# Reading a nanobody interface with a Pseudoalteromonas helix-turn-helix protein

The target is an HTH psq-type domain-containing protein from Pseudoalteromonas, possibly just one domain of it.

Target sequence: MLNNDPAFIEALKKISVHQLTITEASEQYHIPKRVLYKAARQQQVKQNKQKAYLIATQKRLQQSLRHVELELAGFS

The binder is a nanobody, whose three variable loops are called CDR1, CDR2 and CDR3.

Starting sequence: QVQLQESGGGLVQAGGSLRLSCAVSGIFFSFANMYWYRQAPGKQRELVAIINTDGTAAYADSAKGRFTISRDNTKNTVYLQMDNLKPEDTAVYYCNALNGNTEYWGQGTQVTVSS

The predicted pose of the binder on its target:
Amino acid sequence: MLNNDPAFIEALKKISVHQLTITEASEQYHIPKRVLYKAARQQQVKQNKQKAYLIATQKRLQQSLRHVELELAGFS
Amino acid sequence: QVQLQESGGGLVQAGGSLRLSCAVSGIFFSFANMYWYRQAPGKQRELVAIINTDGTAAYADSAKGRFTISRDNTKNTVYLQMDNLKPEDTAVYYCNALNGNTEYWGQGTQVTVSS
Repeated sequence: MLNNDPAFIEALKKISVHQLTITEASEQYHIPKRVLYKAARQQQVKQNKQKAYLIATQKRLQQSLRHVELELAGFS
Repeated sequence: QVQLQESGGGLVQAGGSLRLSCAVSGIFFSFANMYWYRQAPGKQRELVAIINTDGTAAYADSAKGRFTISRDNTKNTVYLQMDNLKPEDTAVYYCNALNGNTEYWGQGTQVTVSS
């Protein structure tokens, strides 16, 4: 596995943006399909964590906005 | 709206140095993997350097030992320090971002290395 190999990283990028299938990337970059499958799943886990962080941040910001709105209502 | 804007290109003599910058707006920069590509006349666009969200960098063979990619998450900017430049480094250099499953490209900046 060549985690720091620029070819490996570029292959994963092209898979993630749907420019290449795993089979196409395997042929073009000479990387076994099983290695690409594993890496793509690991990348999806990372993306899921990023999404969860953004959802939590959104909820926190909505709560903060509501508190500010209540404080402003007190000034009329 | 997502924008990637390269700067720092220009004309330099062989053996010289340039620092390219790419300012990024419209995405959550700290979640984006960042890339530099280049395209020389008559050639296909090729990867030069990668910097992941954790700051880990990787380089194409043509760039190793001469180029350094870095990022500053407080300025939403990625850099490419290019040292010991050669005429064969002459190309349009493109900034590229991957955020989630979406790819974004800059307009490119010209680097010309004279002998």

The site is mostly helical and spans two stretches of the target, one around Ile9 and Lys13, the other around Gln50 and Tyr53. Numbering runs sequentially along each chain and follows no antibody scheme. All structures and binding effects here are computed, with none measured.

Each mutant is built on the running best and compared with it. Substituted residues always belong to the binder, and their contact partners to the target.

## CDR1 and CDR3 along the target's helices

The first mutant changes Tyr35 to Glu in CDR1, where the tyrosine rests against target Lys13. Here the substitution sharply lowers predicted binding, and the starting design remains the running best. No reliable bound arrangement emerges. A carboxylate might seem a natural partner for lysine, but it probably cannot replace a broad ring lying along the lysine's hydrocarbon stem.

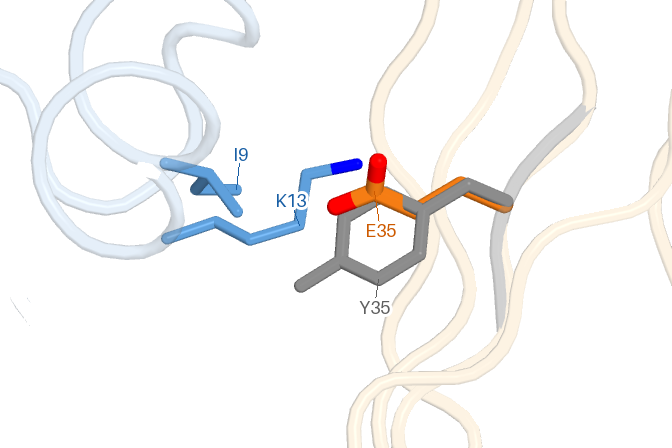
Tyr35 to Glu overlaid on the earlier pose, with the old side chain gray, the new one orange, and target Ile9 and Lys13 blue. Only one of the repeated predictions is pictured each time, with dashes for its possible hydrogen bonds; a bond that most other predictions lack is treated as absent in the text.

In CDR3, Asn101 to Tyr replaces a residue that sits against target Ser16. The computed verdict is neutral, so asparagine stays. Tyrosine meets the same serine, and its extra bulk apparently adds little.

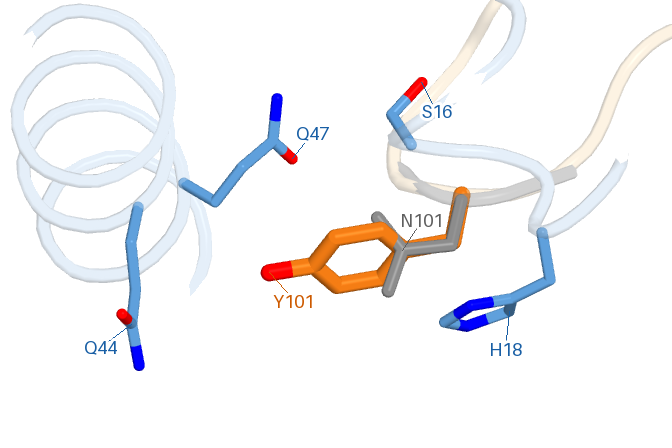
Asn101 to Tyr, with target Ser16, His18, Gln44 and Gln47.

Tyr35 to Asp puts a short acid in place of the ring beside target Lys13. Where this substitution is made, predicted affinity falls steeply, and the mutant is dropped. The complex cannot be modelled with confidence, again suggesting that opposite charge does not make up for lost packing.

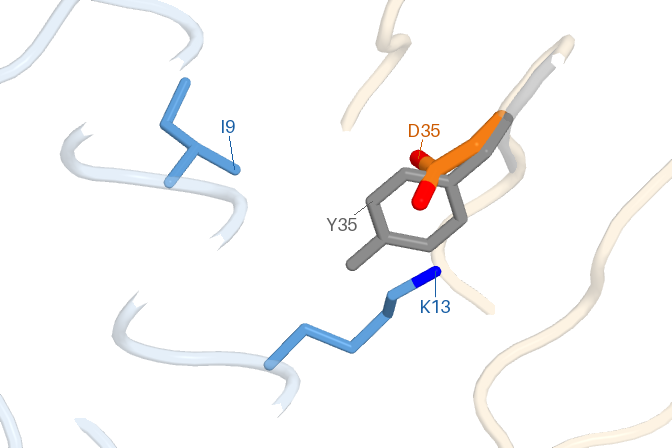
Tyr35 to Asp overlaid on the earlier pose, with target Ile9 and Lys13.

The next mutant combines Asn99 to Arg and Gly100 to Lys in CDR3. Asn99 has no consistent partner, while the Gly100 backbone hydrogen-bonds to target Gln47. Incorporating both is expected to boost affinity, and this becomes the running best. Arg99 hydrogen-bonds to target Gln50, whereas Lys100 only grazes Gln47. Arginine's long reach plausibly helps, though neither substitution is tested alone.

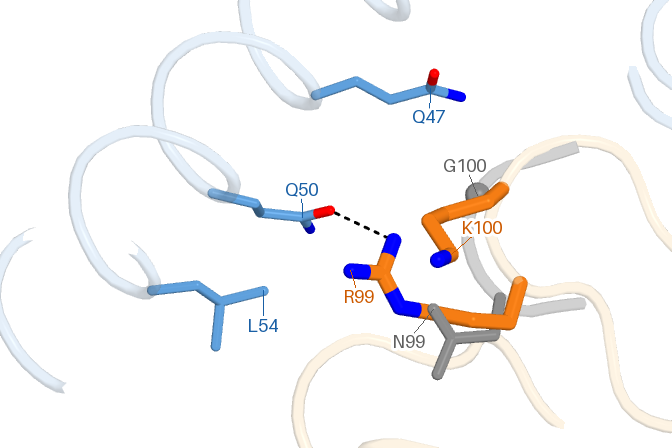
Asn99 to Arg and Gly100 to Lys, with target Gln47, Gln50 and Leu54.

## CDR2 and the contacts around target Lys13

Thr53 to Ile in CDR2 comes with Asn101 to Gly. Thr53 hydrogen-bonds to target Lys46, while Asn101 touches Ser16 and now also bonds to Gln47. Here the pair lowers modelled binding and is set aside. Ile53 merely brushes target Gln50, and Gly101 skims Ser16 and Val17. Neither replacement offers a side-chain hydrogen bond, so either loss could be responsible.

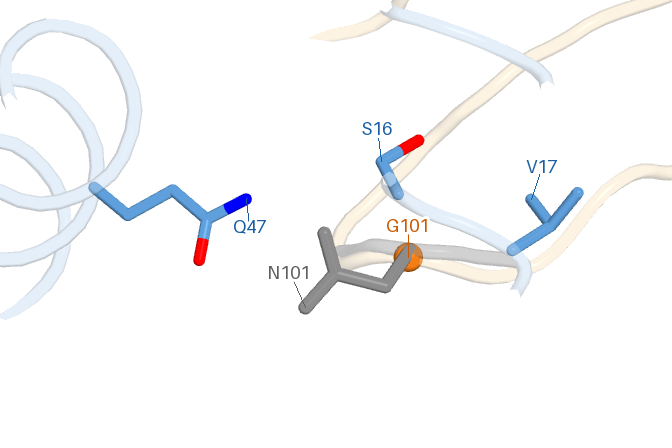
Asn101 to Gly, with target Ser16, Val17 and Gln47.

Asn52 to Leu alters a CDR2 residue that hardly reaches target Ile9. The predicted verdict is a gain, and Leu52 joins the running best. Leucine now packs against Ile9. A hydrocarbon side chain probably covers this nonpolar spot better than a polar amide does, and with only one substitution the credit is clear.

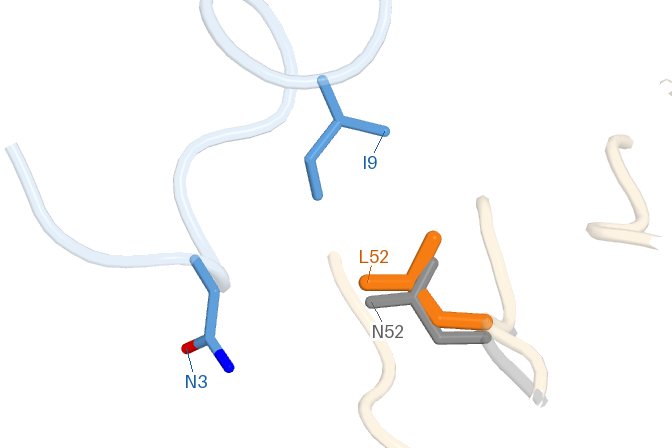
Asn52 to Leu, with target Asn3 and Ile9.

Tyr35 to Arg and Leu98 to Pro change a CDR1 and a CDR3 residue that both lie against target Lys13. Where both are made, computed affinity plunges, and neither is kept. No trustworthy pose results. Arginine may repel the lysine, and proline may distort CDR3, but their effects cannot be separated.

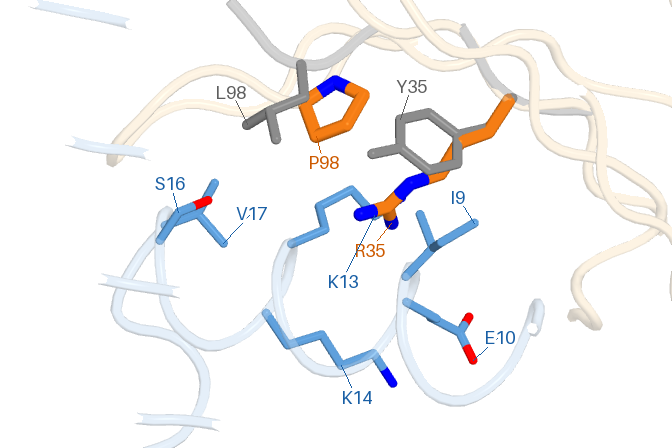
Tyr35 to Arg and Leu98 to Pro overlaid on the earlier pose, with target Ile9, Glu10, Lys13, Lys14, Ser16 and Val17.

Leu52 to Phe enlarges the side chain on target Ile9, while Leu98 to Val shortens one on Lys13. Incorporating them is predicted to reduce affinity greatly, so both leucines stay. Phe52 still meets Ile9, Val98 touches Lys13 and Val17, and binder Asn101 gains a bond to the Ser16 backbone. However, binder Ile50 and Ala58 lose target Pro6, and binder Thr53 loses its bond to Lys46. The altered shapes may shift the whole nanobody, spoiling contacts elsewhere.

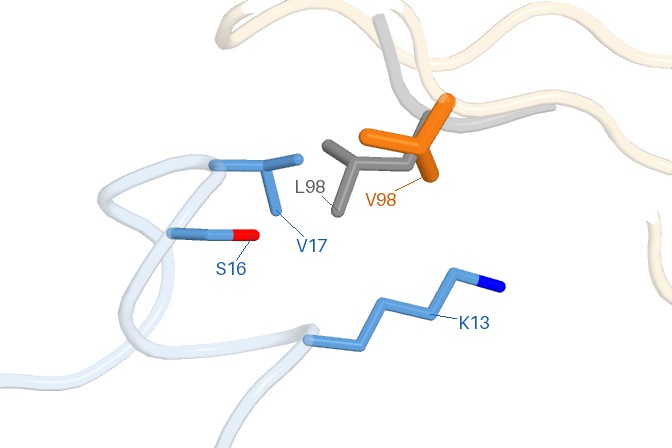
Leu98 to Val, with target Lys13, Ser16 and Val17.

Tyr35 to Gln offers target Lys13 a neutral amide instead of a ring. Here the substitution severely lowers predicted binding and is discarded. The nanobody's placement becomes uncertain. Because glutamine is uncharged, charge alone is unlikely to explain the earlier losses at this position.

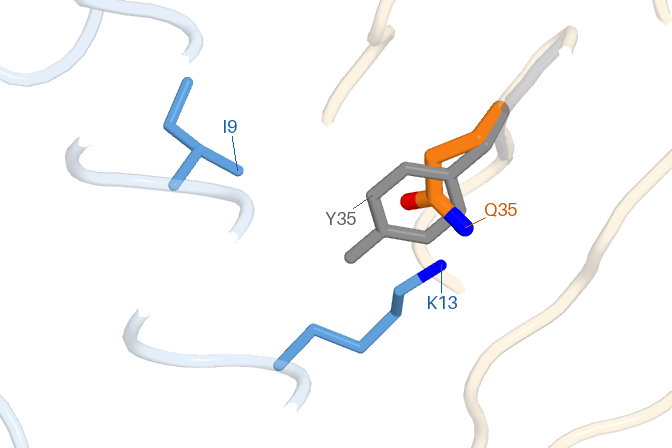
Tyr35 to Gln overlaid on the earlier pose, with target Ile9 and Lys13.

Asn101 to Leu replaces a residue that, in the present running best, only brushes target Ser16, Val17 and Gln47. The computed verdict is a loss, so Asn101 remains. Leucine actually packs against target Gln43 and Gln47, so the contacts do not explain the result, although those polar partners may suit it poorly.

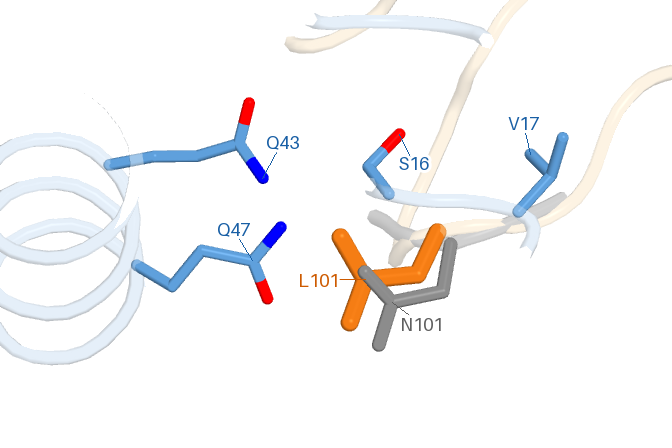
Asn101 to Leu, with target Ser16, Val17, Gln43 and Gln47.

Thr53 to Ser and Ala58 to Ser both fall in CDR2. Thr53 bonds to target Lys46, and Ala58 nestles against Asn4 and Pro6. Where these are made, predicted affinity is about preserved, and the running best is unchanged. Ser53 keeps the Lys46 bond, while Ser58 touches Pro6 and bonds to the Asn4 backbone. That new bond may do little more than replace one with water.

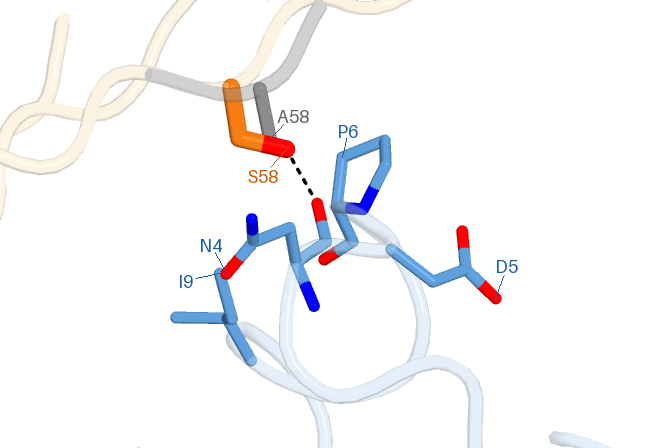
Ala58 to Ser, with target Asn4, Asp5, Pro6 and Ile9.

Tyr35 to His exchanges the ring on target Lys13 for another aromatic ring. Incorporating histidine is expected to reduce affinity drastically, so tyrosine stays. No convincing complex is found. Aromatic character alone seems insufficient, perhaps because histidine is smaller and more polar.

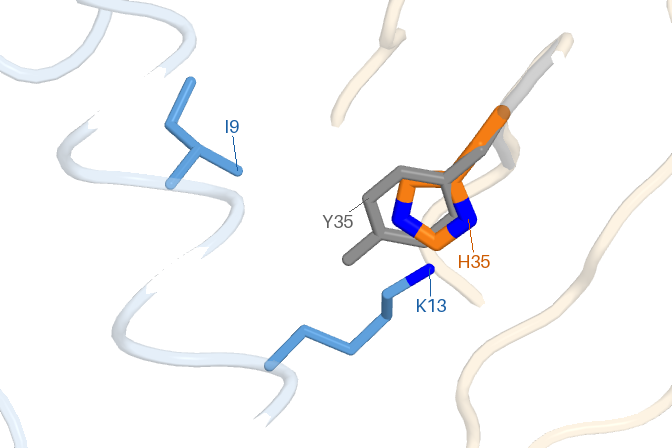
Tyr35 to His overlaid on the earlier pose, with target Ile9 and Lys13.

Thr56 to Asn in CDR2 accompanies Asn96 to Trp in CDR3. Thr56 leans on target Asn4, and Asn96 hydrogen-bonds to Lys13. Here the pair lowers computed binding by a wide margin and is dropped. There is no dependable pose to inspect. Tryptophan could crowd the lysine while removing its hydrogen-bond acceptor, though Asn56 may also contribute.

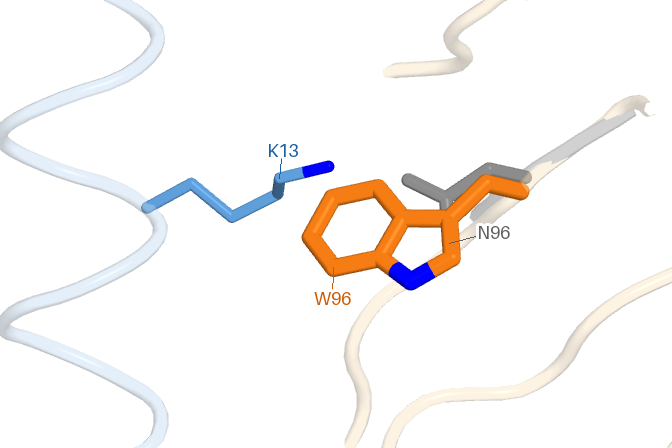
Asn96 to Trp overlaid on the earlier pose, with target Lys13.

## The patch at target Pro6 and Ile9

Ile50 to Pro in CDR2 is paired with Thr102 to Val in CDR3. Ile50 covers target Pro6 and Ile9, while Thr102 just reaches Val17. The predicted verdict is a gain, and both enter the running best. Pro50 retains only Ile9, and Val102 still grazes Val17. Elsewhere, binder Tyr37 gains packing against Lys13, and binder Asn101 regains its Ser16 contact and Gln47 bond. The benefit may therefore come from a subtle reseating of the nanobody.

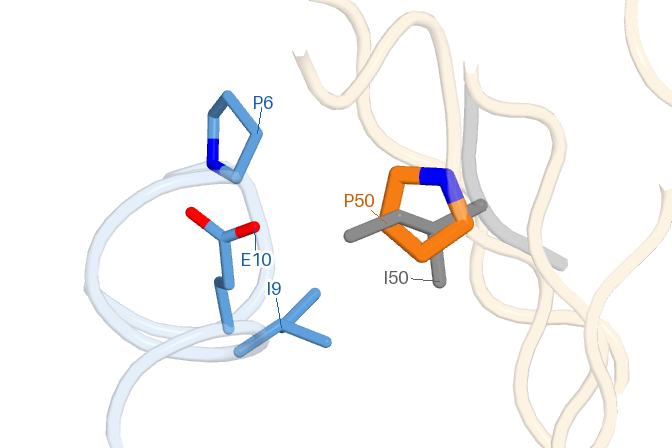
Ile50 to Pro, with target Pro6, Ile9 and Glu10.

Pro50 to Arg and Tyr59 to Ile change CDR2 residues that respectively press on target Ile9 and skim Pro6. Where both are made, modelled affinity drops steeply, and neither is carried forward. The binder cannot be placed reliably. A long, charged arginine probably fits this nonpolar patch badly, although losing Tyr59 could also matter.

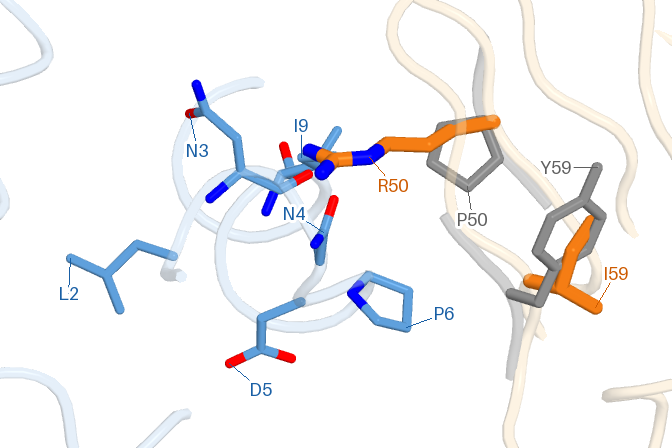
Pro50 to Arg and Tyr59 to Ile overlaid on the earlier pose, with target Leu2 through Pro6 and Ile9.

Leu52 to Ile reshapes a contact with target Ile9, and Val102 to Thr restores the original residue at the edge of Val17. Incorporating both leaves predicted affinity about the same, so Leu52 and Val102 stay. Both contacts persist, and binder Pro50 picks up target Pro6. Position 52 seems to accept either aliphatic shape. The result also hints that Pro50 mattered more than Val102 earlier, though offsetting effects remain possible.

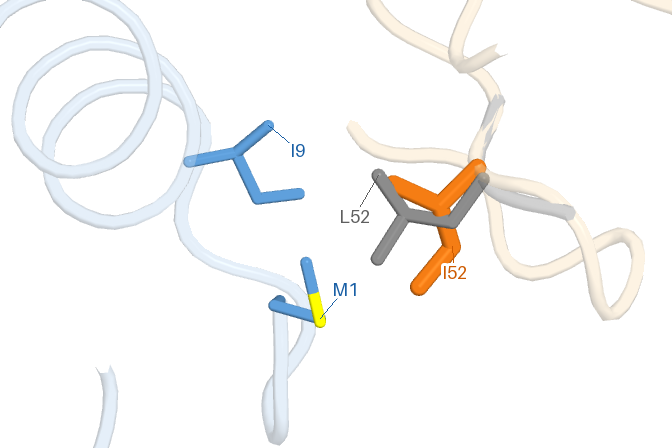
Leu52 to Ile, with target Met1 and Ile9.

## CDR1 and the helix carrying target Tyr53

Phe28 to Gly and Phe31 to Leu both lie in CDR1. Phe28 rests on target Leu54, and Phe31 spans Gln50, Tyr53 and Leu54. Here the pair lowers predicted binding and is not kept. Gly28 has no lasting contact, Leu31 only brushes Gln50, and binder Arg99 loses its bond to that glutamine. The smaller residues probably leave this helix poorly covered.

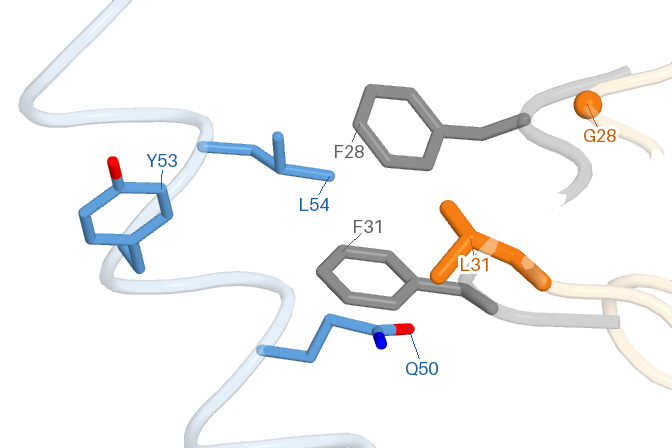
Phe28 to Gly and Phe31 to Leu, with target Gln50, Tyr53 and Leu54.

Phe28 to Gln comes with Asn101 to Asp. Phe28 touches target Leu54, while Asn101 meets Ser16 and bonds to Gln47. The computed verdict is a loss, leaving the running best in place. Gln28 finds no steady partner, Asp101 keeps only Ser16, and binder Phe31 slips off target Tyr53. Reduced nonpolar packing, aspartate's lack of a side-chain hydrogen-bond donor, or both may be responsible.

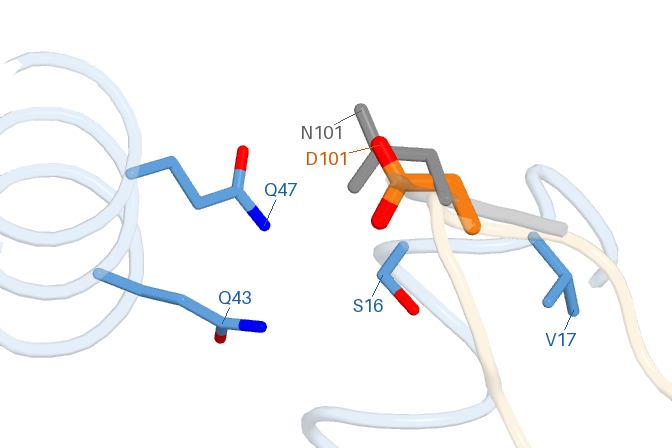
Asn101 to Asp, with target Ser16, Val17, Gln43 and Gln47.

Phe31 to Trp and Tyr59 to Trp enlarge two rings, the first lying across target Gln50, Tyr53 and Leu54, the second grazing Pro6. Where both are made, predicted affinity falls, and the mutant is set aside. The tryptophans keep the same partners, so the contacts offer no explanation.

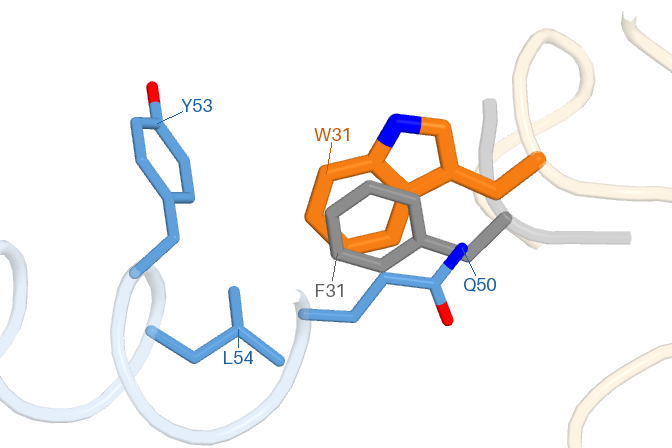
Phe31 to Trp, with target Gln50, Tyr53 and Leu54.

## The interface as a whole

The overall best design carries Ile50 to Pro, Asn52 to Leu, Asn99 to Arg, Gly100 to Lys and Thr102 to Val. It is predicted to bind far better than the starting nanobody, and its interface is modelled with confidence.

Final sequence: QVQLQESGGGLVQAGGSLRLSCAVSGIFFSFANMYWYRQAPGKQRELVAPILTDGTAAYADSAKGRFTISRDNTKNTVYLQMDNLKPEDTAVYYCNALRKNVEYWGQGTQVTVSS

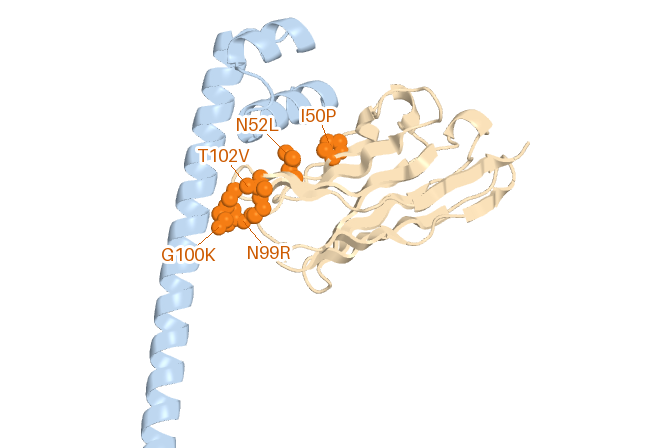
The final complex, with the target pale blue, the binder pale orange, and side chains that differ from the start as orange spheres.

The predictions favor a binder that surrounds target Lys13. Binder Tyr35 and Leu98 supply packing, Tyr37 and Asn96 supply hydrogen bonds, and Glu103 forms a salt bridge. Nearby, framework Tyr37 and Leu47 contact target Glu10. The evidence is strongest for keeping Tyr35, where acids, glutamine and histidine each bring large predicted losses. Tyr37, Leu47 and Glu103 are never varied, so their value is inferred from structure alone.

Against target Ile9, the predictions favor leucine or isoleucine at binder position 52, alongside a compact nonpolar residue such as proline at 50. On the other helix, they favor the binder's phenylalanines at 28 and 31, with Arg99 and Asn101 reaching target Gln50 and Gln47, although much of that support comes from paired substitutions.

They disfavor leucine at binder position 101, along with combinations that crowd or reshape the surroundings of target Lys13, put charge or a bulky ring against Ile9, or strip the rings from CDR1. An added contact is no guarantee of a predicted gain, so each substitution is best judged by what happens across the whole interface.